# Tuning a minibinder against a bacterial RNA helicase

Target, an RNA helicase sequence from Gammaproteobacteria: MRFLEVEEFDAAIIFTRTKTGTIDITELCERNGYRTAALNGDMTQQAREQTLDKLRSGRLDILVATDVAARGIDIERISLVINYDIPLEEESYVHRIGRTGRAGRSGRALLFVEPRERRLLRNIENLIKKPINEVAIPNHEILMEKRREKFKARISKQLEHHDLEKYRELLEDLFTADQDHEELAAAMMMLLQEKQKLILHRIRCACCPF

Starting binder, 67 residues: SSRYFEEPDVSNIKPFMLQLMKHEAKGMNKEEVIKALKELFIEFGADPDDEELFNSFLDPILEDLAQ

This is the structural model for those sequences.
Amino acid sequence: MRFLEVEEFDAAIIFTRTKTGTIDITELCERNGYRTAALNGDMTQQAREQTLDKLRSGRLDILVATDVAARGIDIERISLVINYDIPLEEESYVHRIGRTGRAGRSGRALLFVEPRERRLLRNIENLIKKPINEVAIPNHEILMEKRREKFKARISKQLEHHDLEKYRELLEDLFTADQDHEELAAAMMMLLQEKQKLILHRIRCACCPF
Amino acid sequence: SSRYFEEPDVSNIKPFMLQLMKHEAKGMNKEEVIKALKELFIEFGADPDDEELFNSFLDPILEDLAQ
Repeated sequence: MRFLEVEEFDAAIIFTRTKTGTIDITELCERNGYRTAALNGDMTQQAREQTLDKLRSGRLDILVATDVAARGIDIERISLVINYDIPLEEESYVHRIGRTGRAGRSGRALLFVEPRERRLLRNIENLIKKPINEVAIPNHEILMEKRREKFKARISKQLEHHDLEKYRELLEDLFTADQDHEELAAAMMMLLQEKQKLILHRIRCACCPF
Repeated sequence: SSRYFEEPDVSNIKPFMLQLMKHEAKGMNKEEVIKALKELFIEFGADPDDEELFNSFLDPILEDLAQ
């Protein structure tokens, strides 16, 4: 999930090879605060269209899909495609990345490759007639800086909100004038940490790259 | 450990579509190519009735097959 926290996107689609993968990744994204839904072959056409309408209208941020279920999706909000599972067929790569960059909007695609999957990467590069650039996975410091930058930007926007003075008056009602405003702000950030992690603990995982 | 790759700008999907179509067209006759290309155009949100654009794909594909 680190890569989602540093990436700027309007809406994203994550591709997995299997139905089980769509369920697992959807649950992971939801636990991390993203409005997420799966799209796979077990859904009725009605459920599929309802899900796509939610993505189109901004009620979802992330769609997790199999290749078959995602064919033909035309949603302008999709600005990021993530190949969580490198496709077994190189043709699928082109269909996947084609879900973004529509209607003249810019789009970006990411591809995760396990060490033993380099042949699949070469097959894709041979099909598209160009290399796909490797990028570094954001380390802990980069991730924390991006999260803090996003938080800072949100605060700056909130400072211009017309209701700010109402909350300033409430603050003066609830706390005495001798309270250190920096300490109050820090305490409020600690309360926010439970919903928006501004301090990440070191991740130690023997079984998961997340 | 997983390695992380990026396509930073997908705004010009047409070169990718052309390479995909050349690959899939192997073994097809002309009528099959036209049908497949129309389906591809629809999937990627392009107008198959735009004759100039459609022929800009069709002609190179047919030339590639003639080799």

The binder's N-terminal strand pairs with target backbone around Ala109–Val113 and Asn133–Val135. Its helices cover the target helix bearing Val94, His95 and Ile97, and reach toward target Arg71 and Ile128. All structures and binding outcomes here are computed, not measured.

Each step changes the current lead, initially the starting binder, and is compared with it.

## Step 1

What is the verdict on p.Val10Ala with p.Phe16Asp: tighter, looser or the same binding?

Result: Much looser, by prediction. No reliable pose emerges, and the starting binder stays. Its Val10 touches target Ile97 and Thr100, while its Phe16 rests on target Ile97 and Ile128. Aspartate would put charge against that greasy patch, a plausible cause.

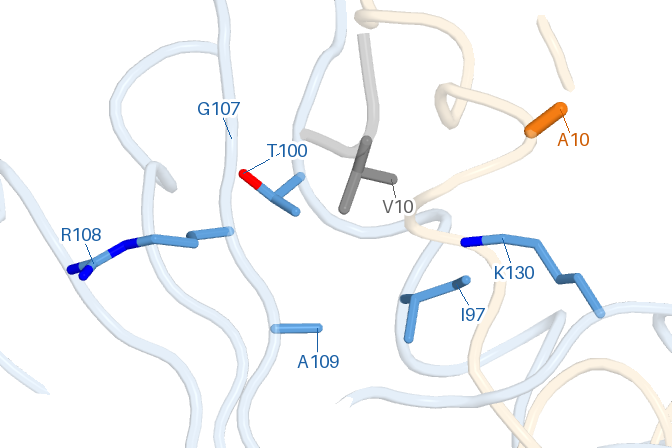
p.Val10Ala overlaid on the earlier pose near target Ile97 and Thr100, with the old side chain gray, the new one orange and target residues blue. Dashes in these pictures mark polar contacts in a single prediction; the discussion ignores those that don't recur across predictions.

## Step 2

Do p.Glu6Tyr and p.Pro8Glu make this a weaker binder?

Result: No, a far stronger one in the prediction, and it becomes the current lead. The binder strand shifts register by one residue. Tyr6 takes over from its neighbour Phe5, pairing with target Leu111 and lying against target Val113, Leu121 and Ile132. Phe5 moves to target Phe112, Val135 and Ile137.

Binder Pro8 makes little contact and lacks a backbone NH. Its replacement, Glu8, pairs with target Ala109, hydrogen-bonds to target Tyr93 and forms a salt bridge with target Lys130. The changes probably cooperate to settle the new alignment.

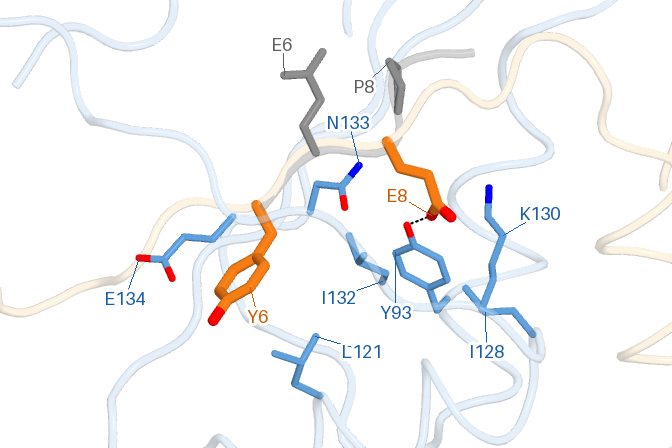
p.Glu6Tyr and p.Pro8Glu with target Tyr93, Leu121, Lys130 and Ile132.

## Step 3

Would p.Phe5Trp, p.Glu8Leu, p.Asp9Glu and p.Phe44Tyr tighten or loosen the grip?

Result: Loosen it, the model predicts, so the current lead stands. Binder Leu8 keeps the backbone pairing but cannot make the polar bonds to target Tyr93 and Lys130, a likely cost. Binder Trp5 reaches target Pro138, and position 9 remains peripheral. Binder Tyr44 trades contact with target Val94 for hydrogen bonds to target His95 and Arg99.

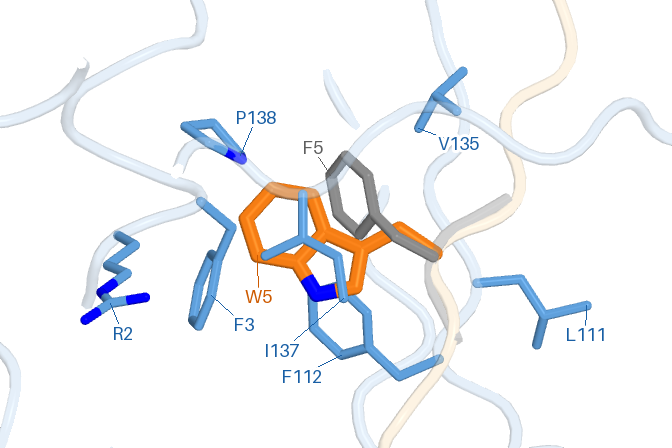
p.Phe5Trp with target Phe112, Val135, Ile137 and Pro138.

## Step 4

With p.Phe5Asn and p.Asp9Ala, does the binder hold on any differently?

Result: Yes, its predicted hold is far poorer, with no dependable pose, and the changes are dropped. Binder Asp9 only grazes the target. Suspicion therefore falls on binder position 5, where small, polar asparagine would poorly cover target Phe112, Val135 and Ile137.

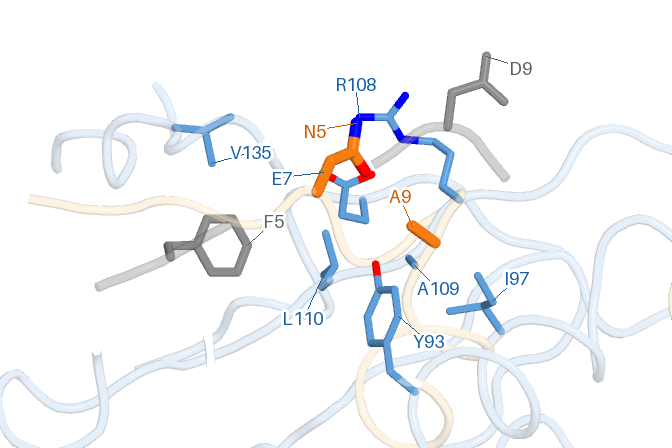
p.Phe5Asn and p.Asp9Ala overlaid on the earlier pose near target Ala109, Leu110 and Val135.

## Step 5

Do p.Arg3Gln, p.Phe5Tyr, p.Glu8Tyr and p.Val10Tyr damage binding?

Result: They do; predicted binding suffers badly, and the current lead stays. Neutral binder Gln3 loses arginine's salt bridges to target Asp85 and Glu114, and binder Tyr8 loses the one to target Lys130. Binder Tyr5 packs much like phenylalanine, while Tyr10 adds hydrogen bonds to the backbone of target Ile97 and Thr100. The lost charge pairs may outweigh those gains.

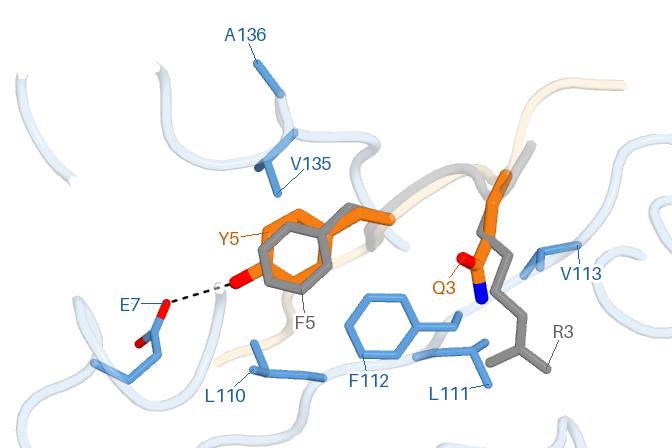
p.Phe5Tyr and p.Arg3Gln with target Leu110, Phe112 and Val135.

## Step 6

What happens to binding when the binder carries p.His23Val and p.Glu43Asp?

Result: Predicted binding deteriorates sharply, and neither change is kept. Binder Val23 still touches target Leu127 but cannot make histidine's hydrogen bond to target Glu91. Binder Asp43, shorter than glutamate, retains the salt bridge to target Arg99 but loses target Arg71. Either loss could matter.

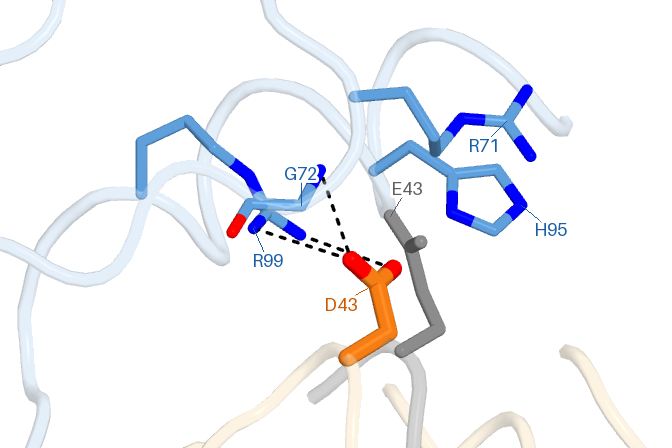
p.Glu43Asp with target Arg71, Gly72 and Arg99.

## Step 7

Is binding tighter, looser or the same with p.Tyr6Leu, p.Glu7Ile, p.Ser11Gln and p.His23Val?

Result: Much looser in the model; the current lead remains. Binder Leu6 keeps most of tyrosine's contacts, but polar links disappear elsewhere. Binder Ile7 cannot form a salt bridge with target Arg108, binder Gln11 loses serine's hydrogen bonds to target Gly107, and binder Val23 again gives up target Glu91. Greasy contact seems a poor substitute.

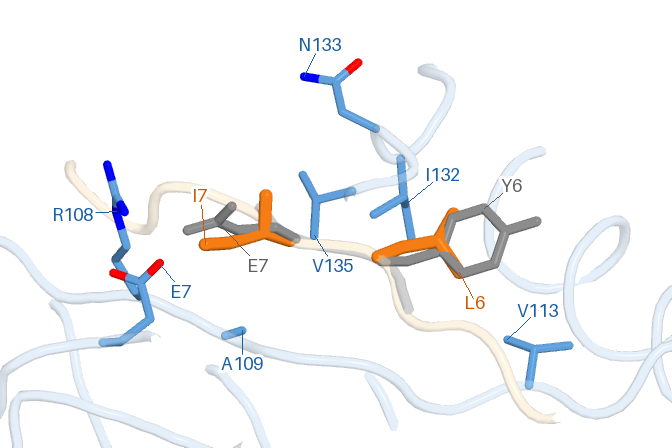
p.Tyr6Leu and p.Glu7Ile with target Arg108, Val113 and Ile132.

## Step 8

Do p.Phe16Tyr, p.Gln19Ile, p.Glu43Gln and p.Phe44Trp weaken the binder?

Result: Yes, it is predicted to be far weaker and is set aside. Binder Gln43 lacks the charge to pair with target Arg71 and Arg99. Binder Trp44 loses target Val94, binder Ile19 loses target Lys129, and the unchanged binder His23 parts from target Glu91. New hydrogen bonds, including binder Tyr16 to target Lys130, apparently fail to compensate.

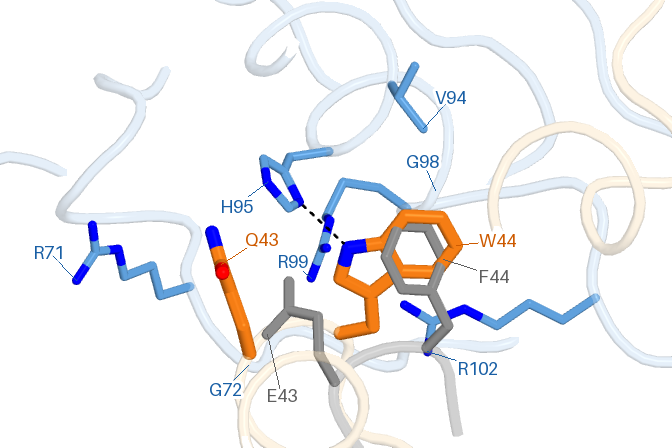
p.Glu43Gln and p.Phe44Trp with target Arg71, Val94, His95 and Arg99.

## Step 9

Would p.Tyr6Lys, p.Leu20Arg, p.Glu43Arg and p.Phe44Met tighten or loosen the grip?

Result: Loosen it greatly, by prediction, leaving no trustworthy pose; the current lead stays. Binder Arg43 would face target Arg71 and Arg99, replacing attraction with repulsion. Binder Lys6 and Arg20 would bring charge to hydrophobic contacts at target Leu121 and Val94, respectively, and binder Met44 removes a ring beside target His95. No single cause can be separated.

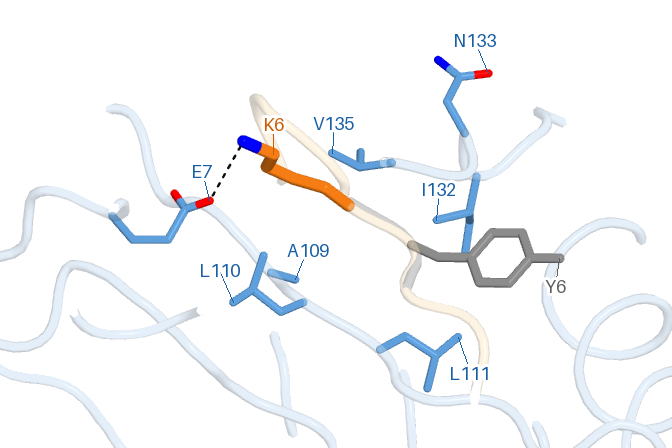
p.Tyr6Lys with target Leu111, Ile132 and Asn133.

## Step 10

If we swap in p.Val10Asn and p.Phe44Val, does the hold change?

Result: Yes, the modelled hold largely fails, with no credible pose, and both changes are dropped. Binder Asn10 would set a polar amide beside target Ile97. Binder Val44 is probably too short to cover target Val94, His95 and Gly98 as phenylalanine does.

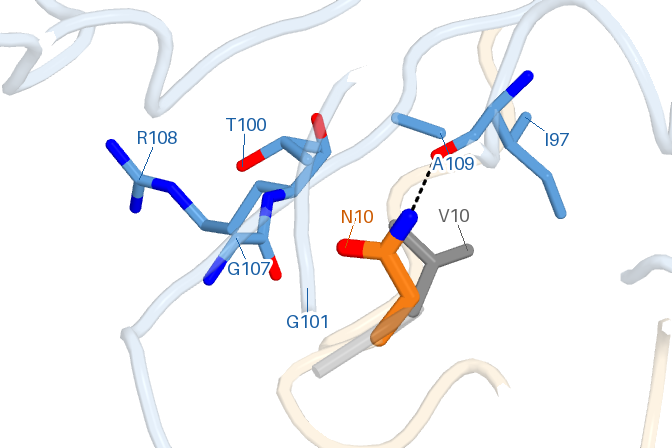
p.Val10Asn with target Ile97, Gly107 and Ala109.

## Step 11

Is binding damaged by p.Phe5Met with p.Tyr6Gln?

Result: It is; predicted binding suffers heavily, so the current lead stands. The backbone pairings survive, and binder Met5 keeps most of phenylalanine's neighbours. Binder Gln6 loses side-chain contact with target Leu111 and Val113, suggesting that a polar amide fills this hydrophobic site poorly.

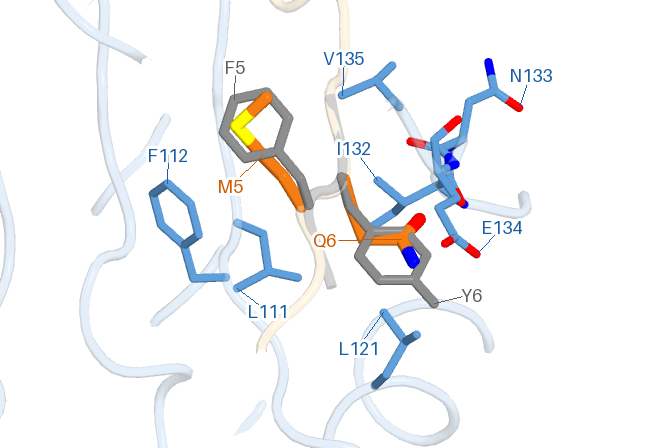
p.Tyr6Gln and p.Phe5Met with target Leu111, Phe112, Leu121 and Ile132.

## Step 12

What happens to binding with p.Glu7Leu, p.Ile13Val, p.Phe44Leu and p.Gly45Ala?

Result: It is expected to deteriorate steeply, and none is carried forward. Binder Leu7 forfeits the salt bridge to target Arg108. Binder Val13 only skims target Ile97 and Gly98, where isoleucine sits snugly, and binder Leu44 loses target Val94 and Gly98. Thinner packing probably contributes, despite a hydrogen bond from the backbone of binder Ala45 to target Arg102.

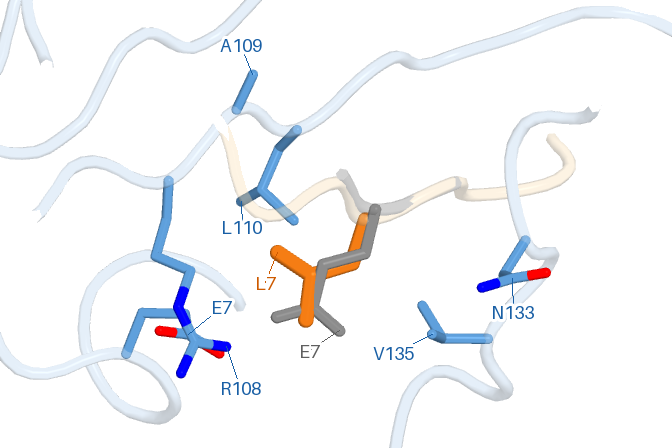
p.Glu7Leu with target Arg108, Leu110 and Val135.

## Step 13

What is the verdict on p.Ser2His, p.Tyr6Gln, p.Glu8Asn and p.Lys30Arg: tighter, looser or the same?

Result: Far looser, as computed; the current lead is retained. Binder Gln6 pairs with target Asn133, as position 6 does in the starting binder, and binder Asn8 loses target Tyr93, Ala109 and Lys130. The strand appears to slip back, supporting the idea that binder Tyr6 and Glu8 set its register. Binder His2 touches target Glu114, while binder Arg30 makes no lasting contact.

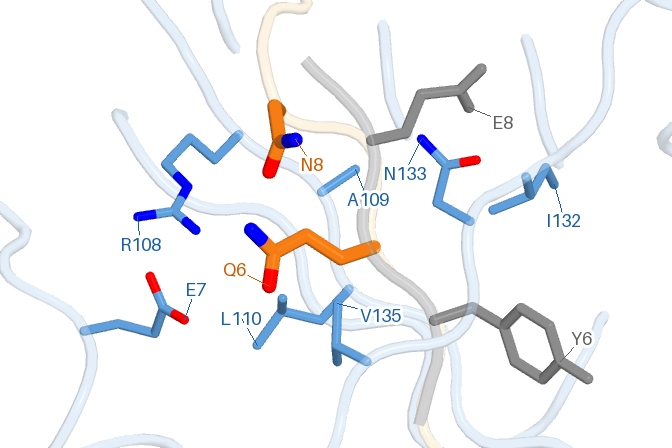
p.Tyr6Gln and p.Glu8Asn with target Arg108, Leu110, Asn133 and Val135.

## Step 14

Do p.Phe5Ile, p.Val10Ala, p.Met21Ala and p.Lys30Arg make a weaker binder?

Result: No, a stronger one by prediction, and it becomes the current lead with all four changes. Binder Ile5 retains target Phe112, Val135 and Ile137, and its branched side chain suits a strand. Binder Ala10 sheds valine's packing but keeps the backbone bond to target Gly107. Binder positions 21 and 30 have no stable target contact before or after.

The contacts do not explain the gain. Tolerance of binder Ala10 does point to p.Phe16Asp as the problem in step 1, although the strand register differs.

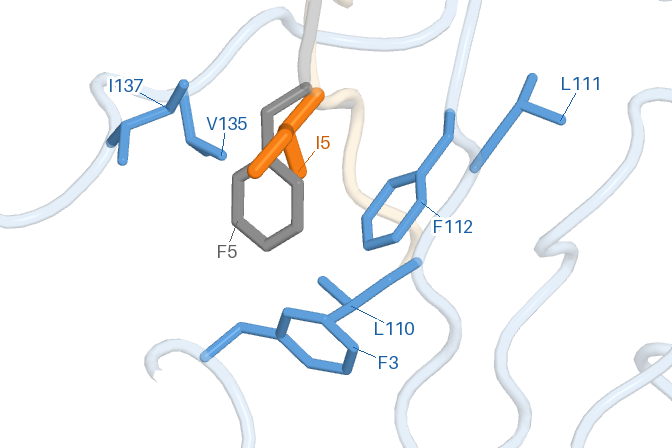
p.Phe5Ile with target Phe112, Val135 and Ile137.

## Step 15

Would p.Tyr4Phe, p.Ala10Lys, p.His23Phe and p.Glu43Tyr tighten or loosen the grip?

Result: Loosen it severely, the model predicts; no convincing pose forms, and the current lead stays. Binder Phe23 cannot hydrogen-bond to target Glu91, binder Tyr43 has no charge for target Arg71 and Arg99, and binder Lys10 could be repelled by target Arg108. Binder Phe4, beside target Pro115, lacks only a hydroxyl and seems the mildest change.

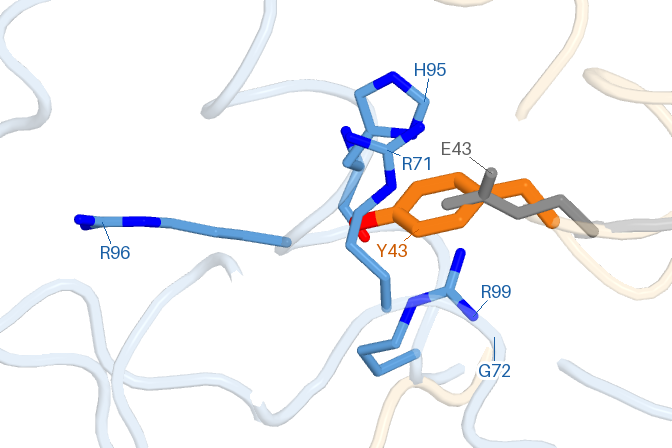
p.Glu43Tyr overlaid on the earlier pose near target Arg71, His95 and Arg99.

## What the predictions favor

The best design comes from step 14 and carries p.Phe5Ile, p.Glu6Tyr, p.Pro8Glu, p.Val10Ala, p.Met21Ala and p.Lys30Arg. Its interface is modelled confidently, and its predicted binding is far better than the starting binder's.

Final binder: SSRYIYEEDASNIKPFMLQLAKHEAKGMNREEVIKALKELFIEFGADPDDEELFNSFLDPILEDLAQ

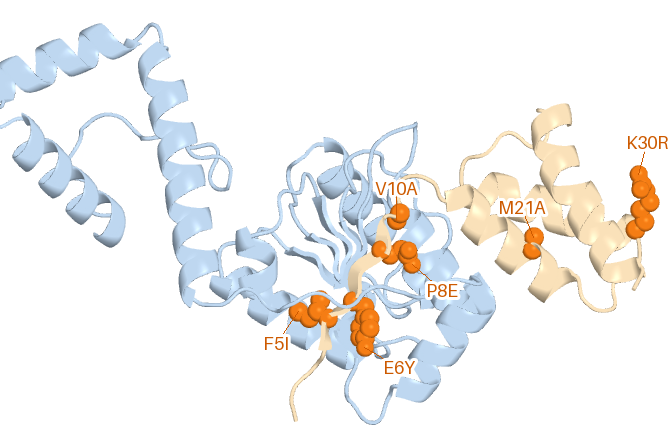
The final complex, with the target pale blue, the binder pale orange and side chains that differ from the start as orange spheres.

Every step combines changes, so individual preferences are inferences. The predictions favor a binder strand paired along the target's backbone, with hydrophobic Ile or Phe at position 5, aromatic Tyr at 6 and small, nonpolar Ala or Val at 10. On the binder's helices, they favor Ile13, Phe16, Leu20 and Phe44 covering the patch around target Val94, Ile97 and Gly98.

Around this core, they favor matched polar partners: binder Arg3 for target Asp85 and Glu114, binder Glu7 for target Arg108, binder Glu8 for target Tyr93 and Lys130, binder His23 for target Glu91, and binder Glu43 for target Arg71 and Arg99.

They argue against proline at binder position 8, charged or small polar side chains in the hydrophobic sites, less bulk at binder positions 13 and 44, and shortening, neutralizing or reversing the acid at binder position 43.